# Reading a GAF domain with a three-helix minibinder

Picture a phenylalanine on a β-strand, its flat, oily ring facing an incoming helix. It belongs to our target, a GAF domain-containing protein from Arcobacteraceae. Around it lie aliphatic and aromatic side chains, and just along the chain runs a string of charged ones.

Here is the target: MIEKSCLLVSTENDEIILAPAQYNQILNIQQQILEMLSINKKTSNILSKLCSLAESLLPNSVASIMLKDKKTGLMSVKSAPSIPNEGLKALENLKPGPKGGSCGNAVFRNQPQFVQDTFTDERWENLRQLAVDFNIRACWSFPIRDKAKKAIGSFALSSFEHRSPNAFHIK

And here is our starting minibinder, 76 residues long: MSEEEELRREIFELAEEIRRIYPDNPPVFIAAMISLQVSMVLTSLEFEDEIEMLRSIRDNLEELLELAREIKRRRQ

Every structure and binding outcome we will discuss comes from computation, and none has been measured.

The binder lays its second helix across that ring, the target's Phe142, while its third helix offers glutamates to the target's Lys147 and Lys149. All substitutions are in the binder. Each mutant is built on, and compared with, the best design so far, which I'll call the template.

## Mutant 1

We begin with Asp24Gln + Arg75Leu. Asp24, in a loop, grazes the target's Ile16 and Leu18, while Arg75, ending the third helix, has no regular partner. As for predicted affinity, it stays about level, so we keep the template.

Neither new residue holds a contact. The binder shifts, parting from the target's Phe168 and Pro165, apparently at little cost.

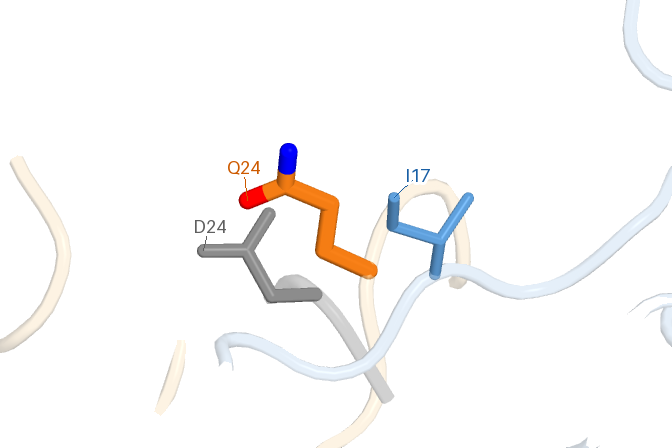
Asp24Gln beside target Ile17, with the old side chain gray, the new one orange and the target's residues blue. Dashes in these pictures mark polar contacts in a single prediction; the text counts only contacts that most of the models share.

## Mutant 2

Next comes Ile18Val + Pro26Glu + Glu46Leu. Ile18, in the first helix, and Pro26, opening the second, make no lasting target contacts; Glu46 brushes the target's Lys147. Honestly, this mutant looks like a step backward in predicted binding.

It has no reliable placement, and the old contacts explain little. Perhaps proline helps start the helix, or a neighboring lysine prefers glutamate to leucine.

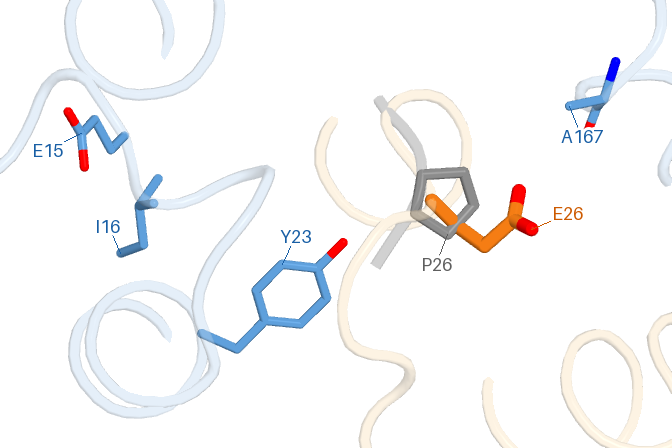
Pro26Glu with target Glu15, Ile16, Tyr23 and Ala167.

## Mutant 3

In Asn25Ser + Phe47Trp, we change two loop residues. Asn25 rests against the target's Leu18 and Tyr23, and Phe47 against its Lys147. Following these substitutions, the modelled complex shows essentially unchanged binding, and the template stands.

Serine reaches Tyr23 but not Leu18, and the pose slides, trading contacts elsewhere. Tryptophan still meets Lys147; presumably either ring can cover the lysine's hydrocarbon stem.

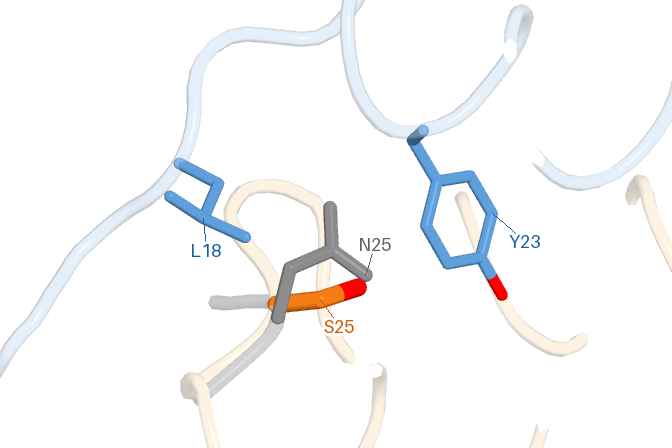
Asn25Ser with target Leu18 and Tyr23.

## Mutant 4

Now consider Ile30Tyr + Leu42Ser + Glu63Val. On the second helix, Ile30 touches the target's Leu57 and Leu58, and Leu42 its Leu47, Leu67 and Ile144. Glu63 forms a salt bridge with target Lys149. With these introduced, the predicted complex is weaker.

Its geometry is uncertain. Tyrosine may crowd the leucines, serine may leave a hollow, and valine cannot pair with a charge; any could be responsible.

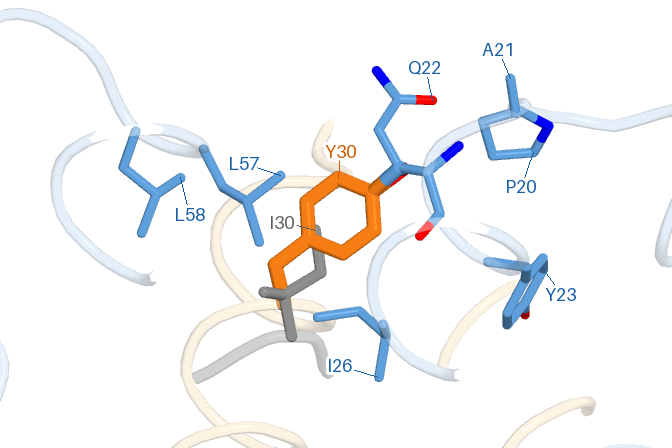
Ile30Tyr with target residues including Tyr23, Ile26, Leu57 and Leu58.

## Mutant 5

Ser35Ile + Ser39Leu replaces serines on successive turns of the second helix. Ser35 nestles against the target's Phe142 and Phe155, and Ser39 hydrogen-bonds to the backbone of its Arg145. According to the prediction, this variant binds far worse than the template.

No dependable pose emerges. The rings may leave little room for isoleucine, and leucine's side chain offers no hydrogen bond.

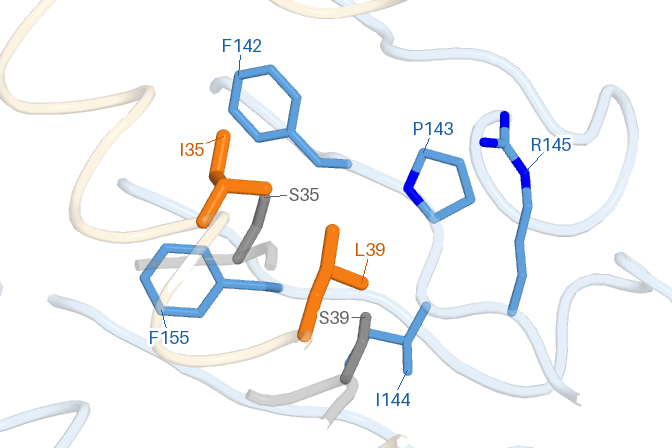
Ser35Ile and Ser39Leu with target Phe142, Pro143, Ile144, Arg145 and Phe155.

## Mutant 6

Here we have Asn25Asp + Val41Asp + Phe47Val. Binder Asn25 and Phe47 touch the target's Tyr23 and Lys147, respectively, while Val41 sits among its Leu37, Ile46 and Leu47. Predicted affinity falls sharply against the template.

The model cannot settle on an arrangement. My main suspect is Asp41, since burying a carboxylate among hydrocarbons strips away its water without compensation, though the other substitutions may contribute.

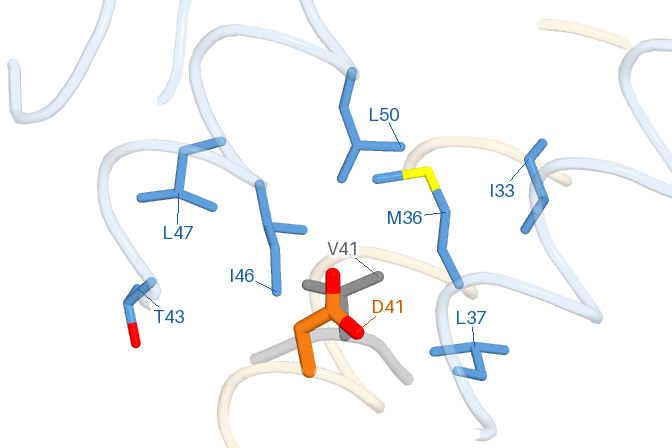
Val41Asp with target residues including Leu37, Ile46, Leu47 and Leu50.

## Mutant 7

Ser39Leu + Arg75Gln revisits the serine bonded to the target's Arg145 backbone, along with an arginine that has no steady contact. Frankly, the prediction looks like a big step backward.

Again the pose is unresolved. Position 75 accepted leucine earlier, and both mutants with Leu39 fare badly, so the lost hydrogen bond is the likelier cause. An exposed backbone group generally wants a polar partner.

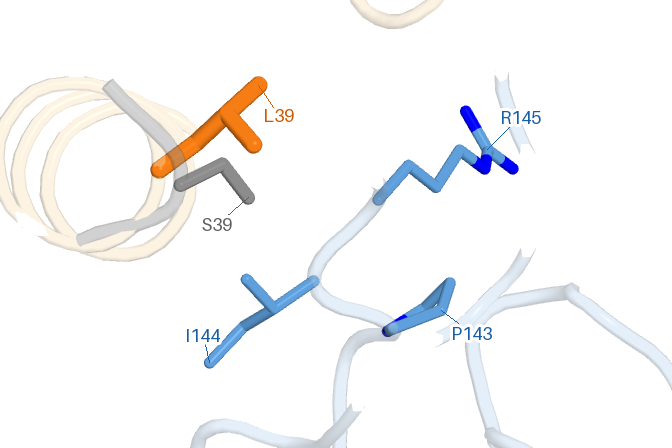
Ser39Leu with target Pro143, Ile144 and Arg145.

## Mutant 8

Take Gln37Lys + Phe47Leu. Gln37, midway along the second helix, lies against the target's Ile33 and Leu50; Phe47 covers its Lys147. After these substitutions, the complex shows severely impaired binding in the model.

We get no trustworthy structure. Lysine would bring a full charge to an oily surface, which seems costly, but we have also removed the ring at position 47.

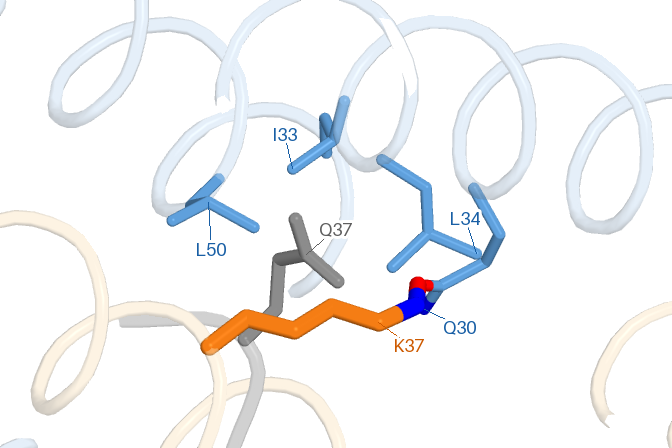
Gln37Lys with target Gln30, Ile33, Leu34 and Leu50.

## Mutant 9

Phe29Tyr + Ile34Val + Phe47Leu is a conservative set, chemically. Phe29 has no regular target partner, Ile34 fits among the target's Leu50, Leu53, Ala54 and Phe155, and Phe47 meets its Lys147. When these go in, the computed complex is weaker.

The binder's position is unclear. Valine, one carbon shorter, may underfill the pocket, although Leu47 recurs here and could share the blame.

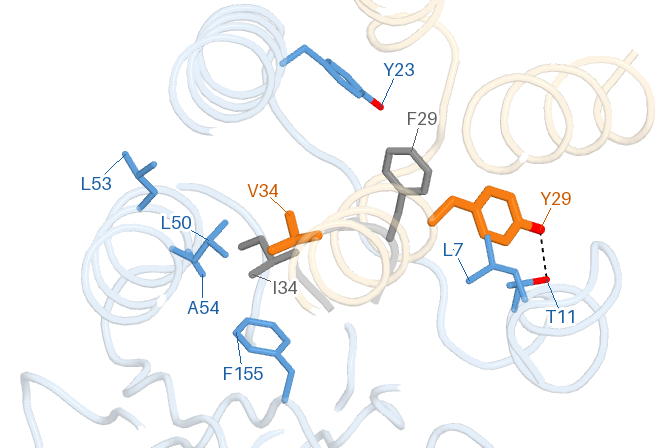
Ile34Val and Phe29Tyr with target residues including Tyr23, Leu50, Leu53, Ala54 and Phe155.

## Mutant 10

We turn to Ile18Val + Gln37Met + Glu52Tyr. Ile18 stays off the target, Gln37 contacts its Ile33 and Leu50, and Glu52, on the third helix, pairs with its Lys147. By the prediction, this variant binds worse than the template.

No convincing pose appears. Tyrosine forfeits the salt bridge, and methionine, though suited to oily neighbors, lacks glutamine's amide. Either loss might matter, as might the repeated Val18.

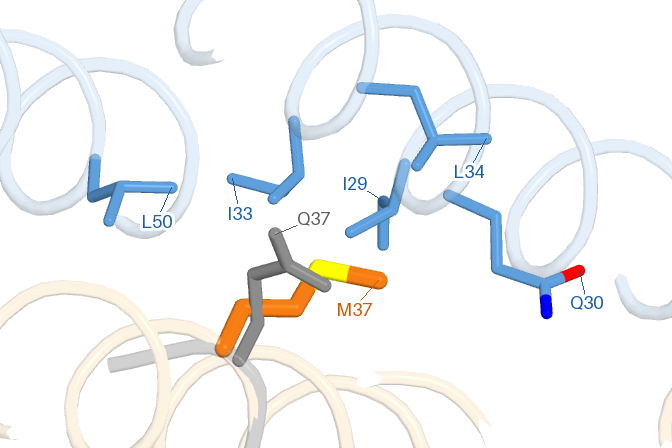
Gln37Met with target Ile29, Gln30, Ile33, Leu34 and Leu50.

## Mutant 11

In Val41Thr + Glu52Phe + Asn60His, Val41 starts against the target's Leu37, Ile46 and Leu47, Glu52 bridges to its Lys147, and Asn60 skims its Lys149. Affinity is predicted to drop relative to the template.

The placement is doubtful. Threonine has valine's shape but puts a hydroxyl among hydrocarbons, and another aromatic displaces the acid at 52. Both explanations echo earlier mutants, and neither is isolated.

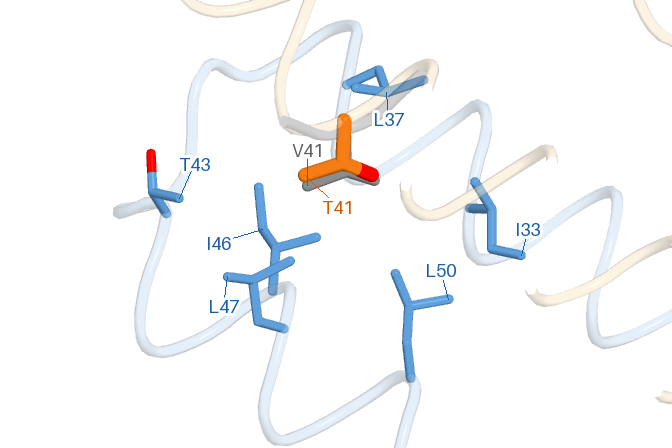
Val41Thr with target residues including Leu37, Ile46, Leu47 and Leu50.

## Mutant 12

Now for Phe29Arg + Ile34Pro + Arg75Lys. Of the old residues, only Ile34 consistently engages the target, at Leu50, Leu53, Ala54 and Phe155. Honestly, this looks like a major setback for predicted binding.

The complex has no well-defined geometry. Proline lacks the backbone NH that a helix needs, so it probably distorts the main binding helix while, like valine, filling the pocket less well.

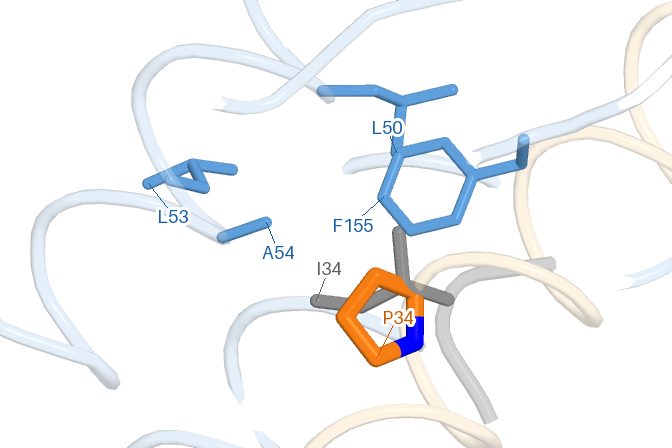
Ile34Pro with target Leu50, Leu53, Ala54 and Phe155.

## Mutant 13

Val38Trp + Met53Ser changes a second-helix valine enclosed by the target's Leu50, Ile65 and Ile144, and a third-helix methionine with no lasting target contact. With this pair, modelled binding is heavily impaired.

There is no credible pose to inspect. Tryptophan is likely too bulky for a space that fits valine, though losing methionine could also loosen the binder's fold.

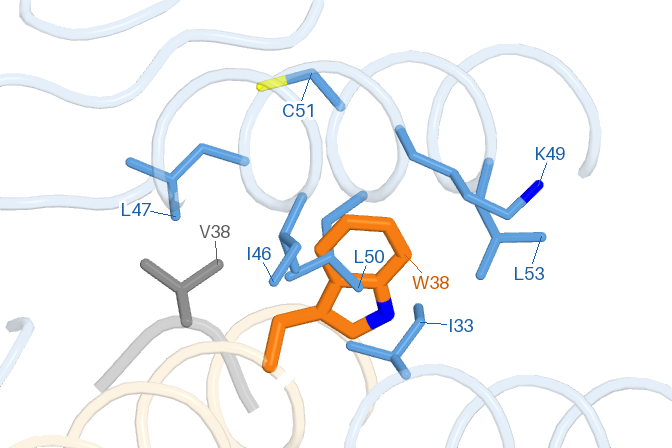
Val38Trp, laid onto the template's pose, with target residues including Ile46, Leu47, Leu50 and Cys51.

## Mutant 14

Arg19Lys + Ser39Gln + Asn60Glu touches every helix. Arg19 grazes the target's Tyr23 and Leu27, Ser39 bonds to its Arg145 backbone, and Asn60 brushes its Lys149. When these are introduced, the predicted complex is tighter, and this becomes our template.

Gln39 keeps the backbone hydrogen bond and also leans on target Ile144 and Arg145. Glu60 forms salt bridges with Arg145 and Lys149, while Lys19 holds no contact. As the pose shifts, binder Glu46 gains a hydrogen bond to the target's Lys147 backbone, and binder Glu63 loses its salt bridge.

Gln39 and Glu60 plausibly share the credit. Since glutamine is accommodated, leucine's trouble was probably polarity more than size.

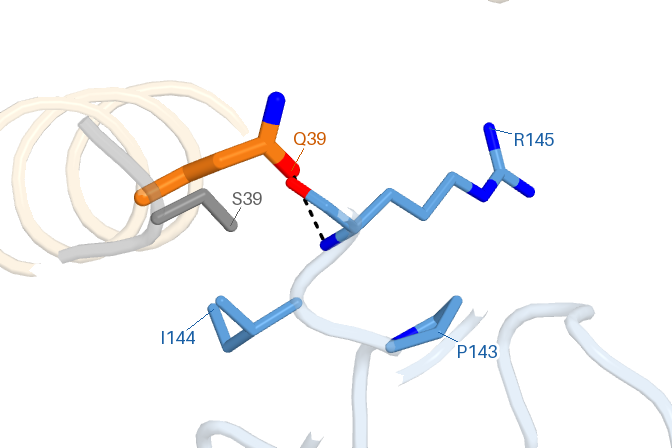
Ser39Gln with target Pro143, Ile144 and Arg145.

## Mutant 15

Next is Ser35His + Glu46Lys + Phe47Glu. Ser35 touches the target's Phe142 and Phe155. Glu46 bonds to the target's Lys147 backbone but lies near its like-charged Asp146, and Phe47 now only skims Lys147. According to the prediction, this variant binds much worse than the template.

His35 keeps both rings and adds a hydrogen bond to the target's Pro143 backbone, yet Lys46 and Glu47 disengage. The binder shifts, its Ala32 leaves Phe142, and its Glu60 loses both salt bridges. Histidine may wedge the helix away, or the altered charges may dislodge it; a new hydrogen bond guarantees nothing.

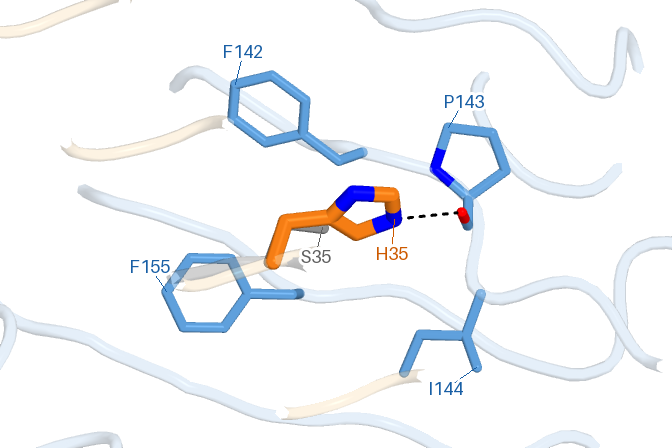
Ser35His with target Phe142, Pro143, Ile144 and Phe155.

## Mutant 16

With Pro23Val + Val28Leu, we change a loop proline that has no steady partner and a second-helix valine resting on the target's Phe114 and Trp140. Predicted affinity rises greatly, so we carry both forward as the template.

Leu28 meets the same rings, and Val23 just reaches target Tyr23. Binder Pro26 gains the target's Ile16 and Leu18, and Lys19 bonds to its Asn24, while binder Ile30 leaves target Ile26. Leucine may fill the aromatic patch better, and removing proline may let the loop settle. We cannot separate the two.

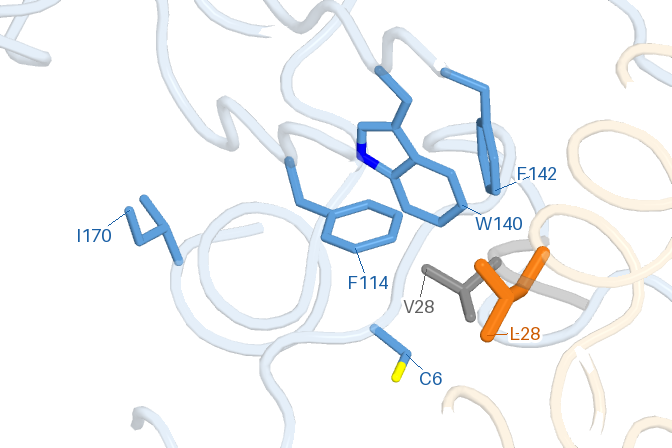
Val28Leu with target Cys6, Phe114, Trp140, Phe142 and Ile170.

## Mutant 17

Consider Tyr22Ala + Ala32Met + Lys72Arg. Tyr22, on the first helix, grazes the target's Tyr23, Ala32 touches its Phe142, and Lys72 has no regular contact. This one looks like an improvement in predicted binding, and it becomes the template.

Met32 stays on Phe142, while Ala22 and Arg72 engage no more than before. Binder Leu64 now reaches Phe142 too, and binder Leu67 meets target Pro112, though Lys19 loses its hydrogen bond. I suspect flexible methionine covers the ring more fully, but it is never tested alone.

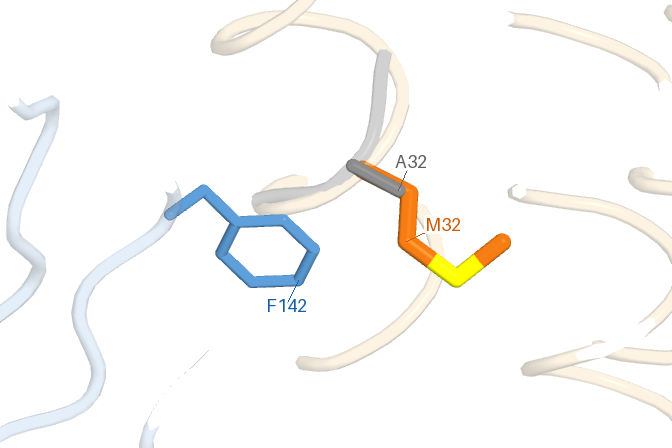
Ala32Met with target Phe142.

## Mutant 18

Glu16His + Lys19Arg alters the first helix, where Glu16 brushes the target's Leu27 and Lys19 lies against its Tyr23. Following these substitutions, modelled binding is about the same, and we retain the template.

His16 settles against Leu27, and Arg19 keeps Tyr23 while hydrogen-bonding to target Asn24. These additions may be too exposed to water to count for much.

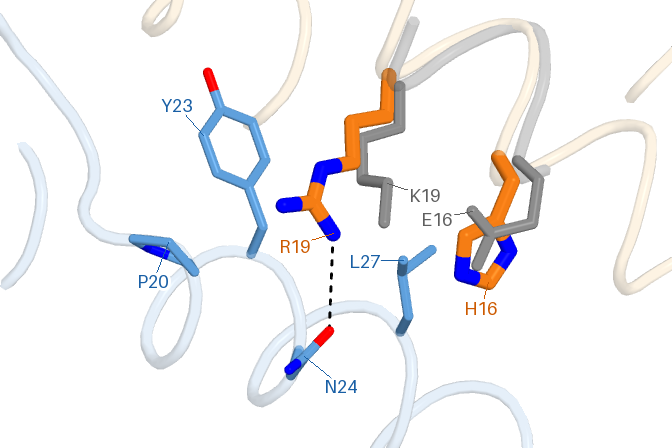
Lys19Arg and Glu16His with target Pro20, Tyr23, Asn24 and Leu27.

## What this target wants

The best design is mutant 17, which carries Arg19Lys + Tyr22Ala + Pro23Val + Val28Leu + Ala32Met + Ser39Gln + Asn60Glu + Lys72Arg. It is predicted to bind far better than the start, with a confidently modelled interface.

Its sequence is: MSEEEELRREIFELAEEIKRIAVDNPPLFIAMMISLQVQMVLTSLEFEDEIEMLRSIRDELEELLELAREIRRRRQ

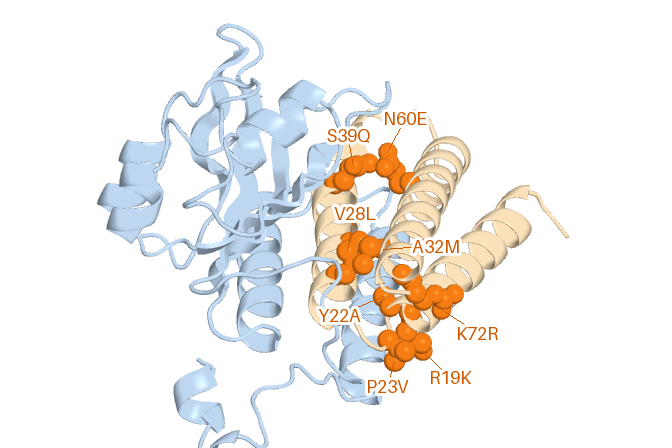
The final complex, with the target pale blue, the binder pale orange and side chains that differ from the start as orange spheres.

Because substitutions come in groups, our lessons about individual positions are inferences. The predictions favor a second helix with well-fitted hydrophobic side chains. Binder Ile30, Ile34, Val38, Val41 and Leu42 meet the target's leucines and isoleucines, Leu28 lies on its Phe114 and Trp140, and Met32 covers its Phe142, assisted by Leu64 and Leu67 from the third helix.

Within that binder face, they favor a small serine at 35, glutamine at 37, and a hydrogen-bonding residue at 39, best seen with glutamine, for the target's Arg145 backbone. At the edge, they favor binder glutamates at 46, 52, 60 and 63 facing the target's Arg145, Lys147 and Lys149, with an aromatic ring at binder position 47.

As for what to avoid in the binder, the predictions discourage charge at 37, polar groups at 41 and 42, bulk at 30, 35 and 38, shortening or proline at 34, and purely oily side chains where the target offers a backbone hydrogen bond or a positive charge.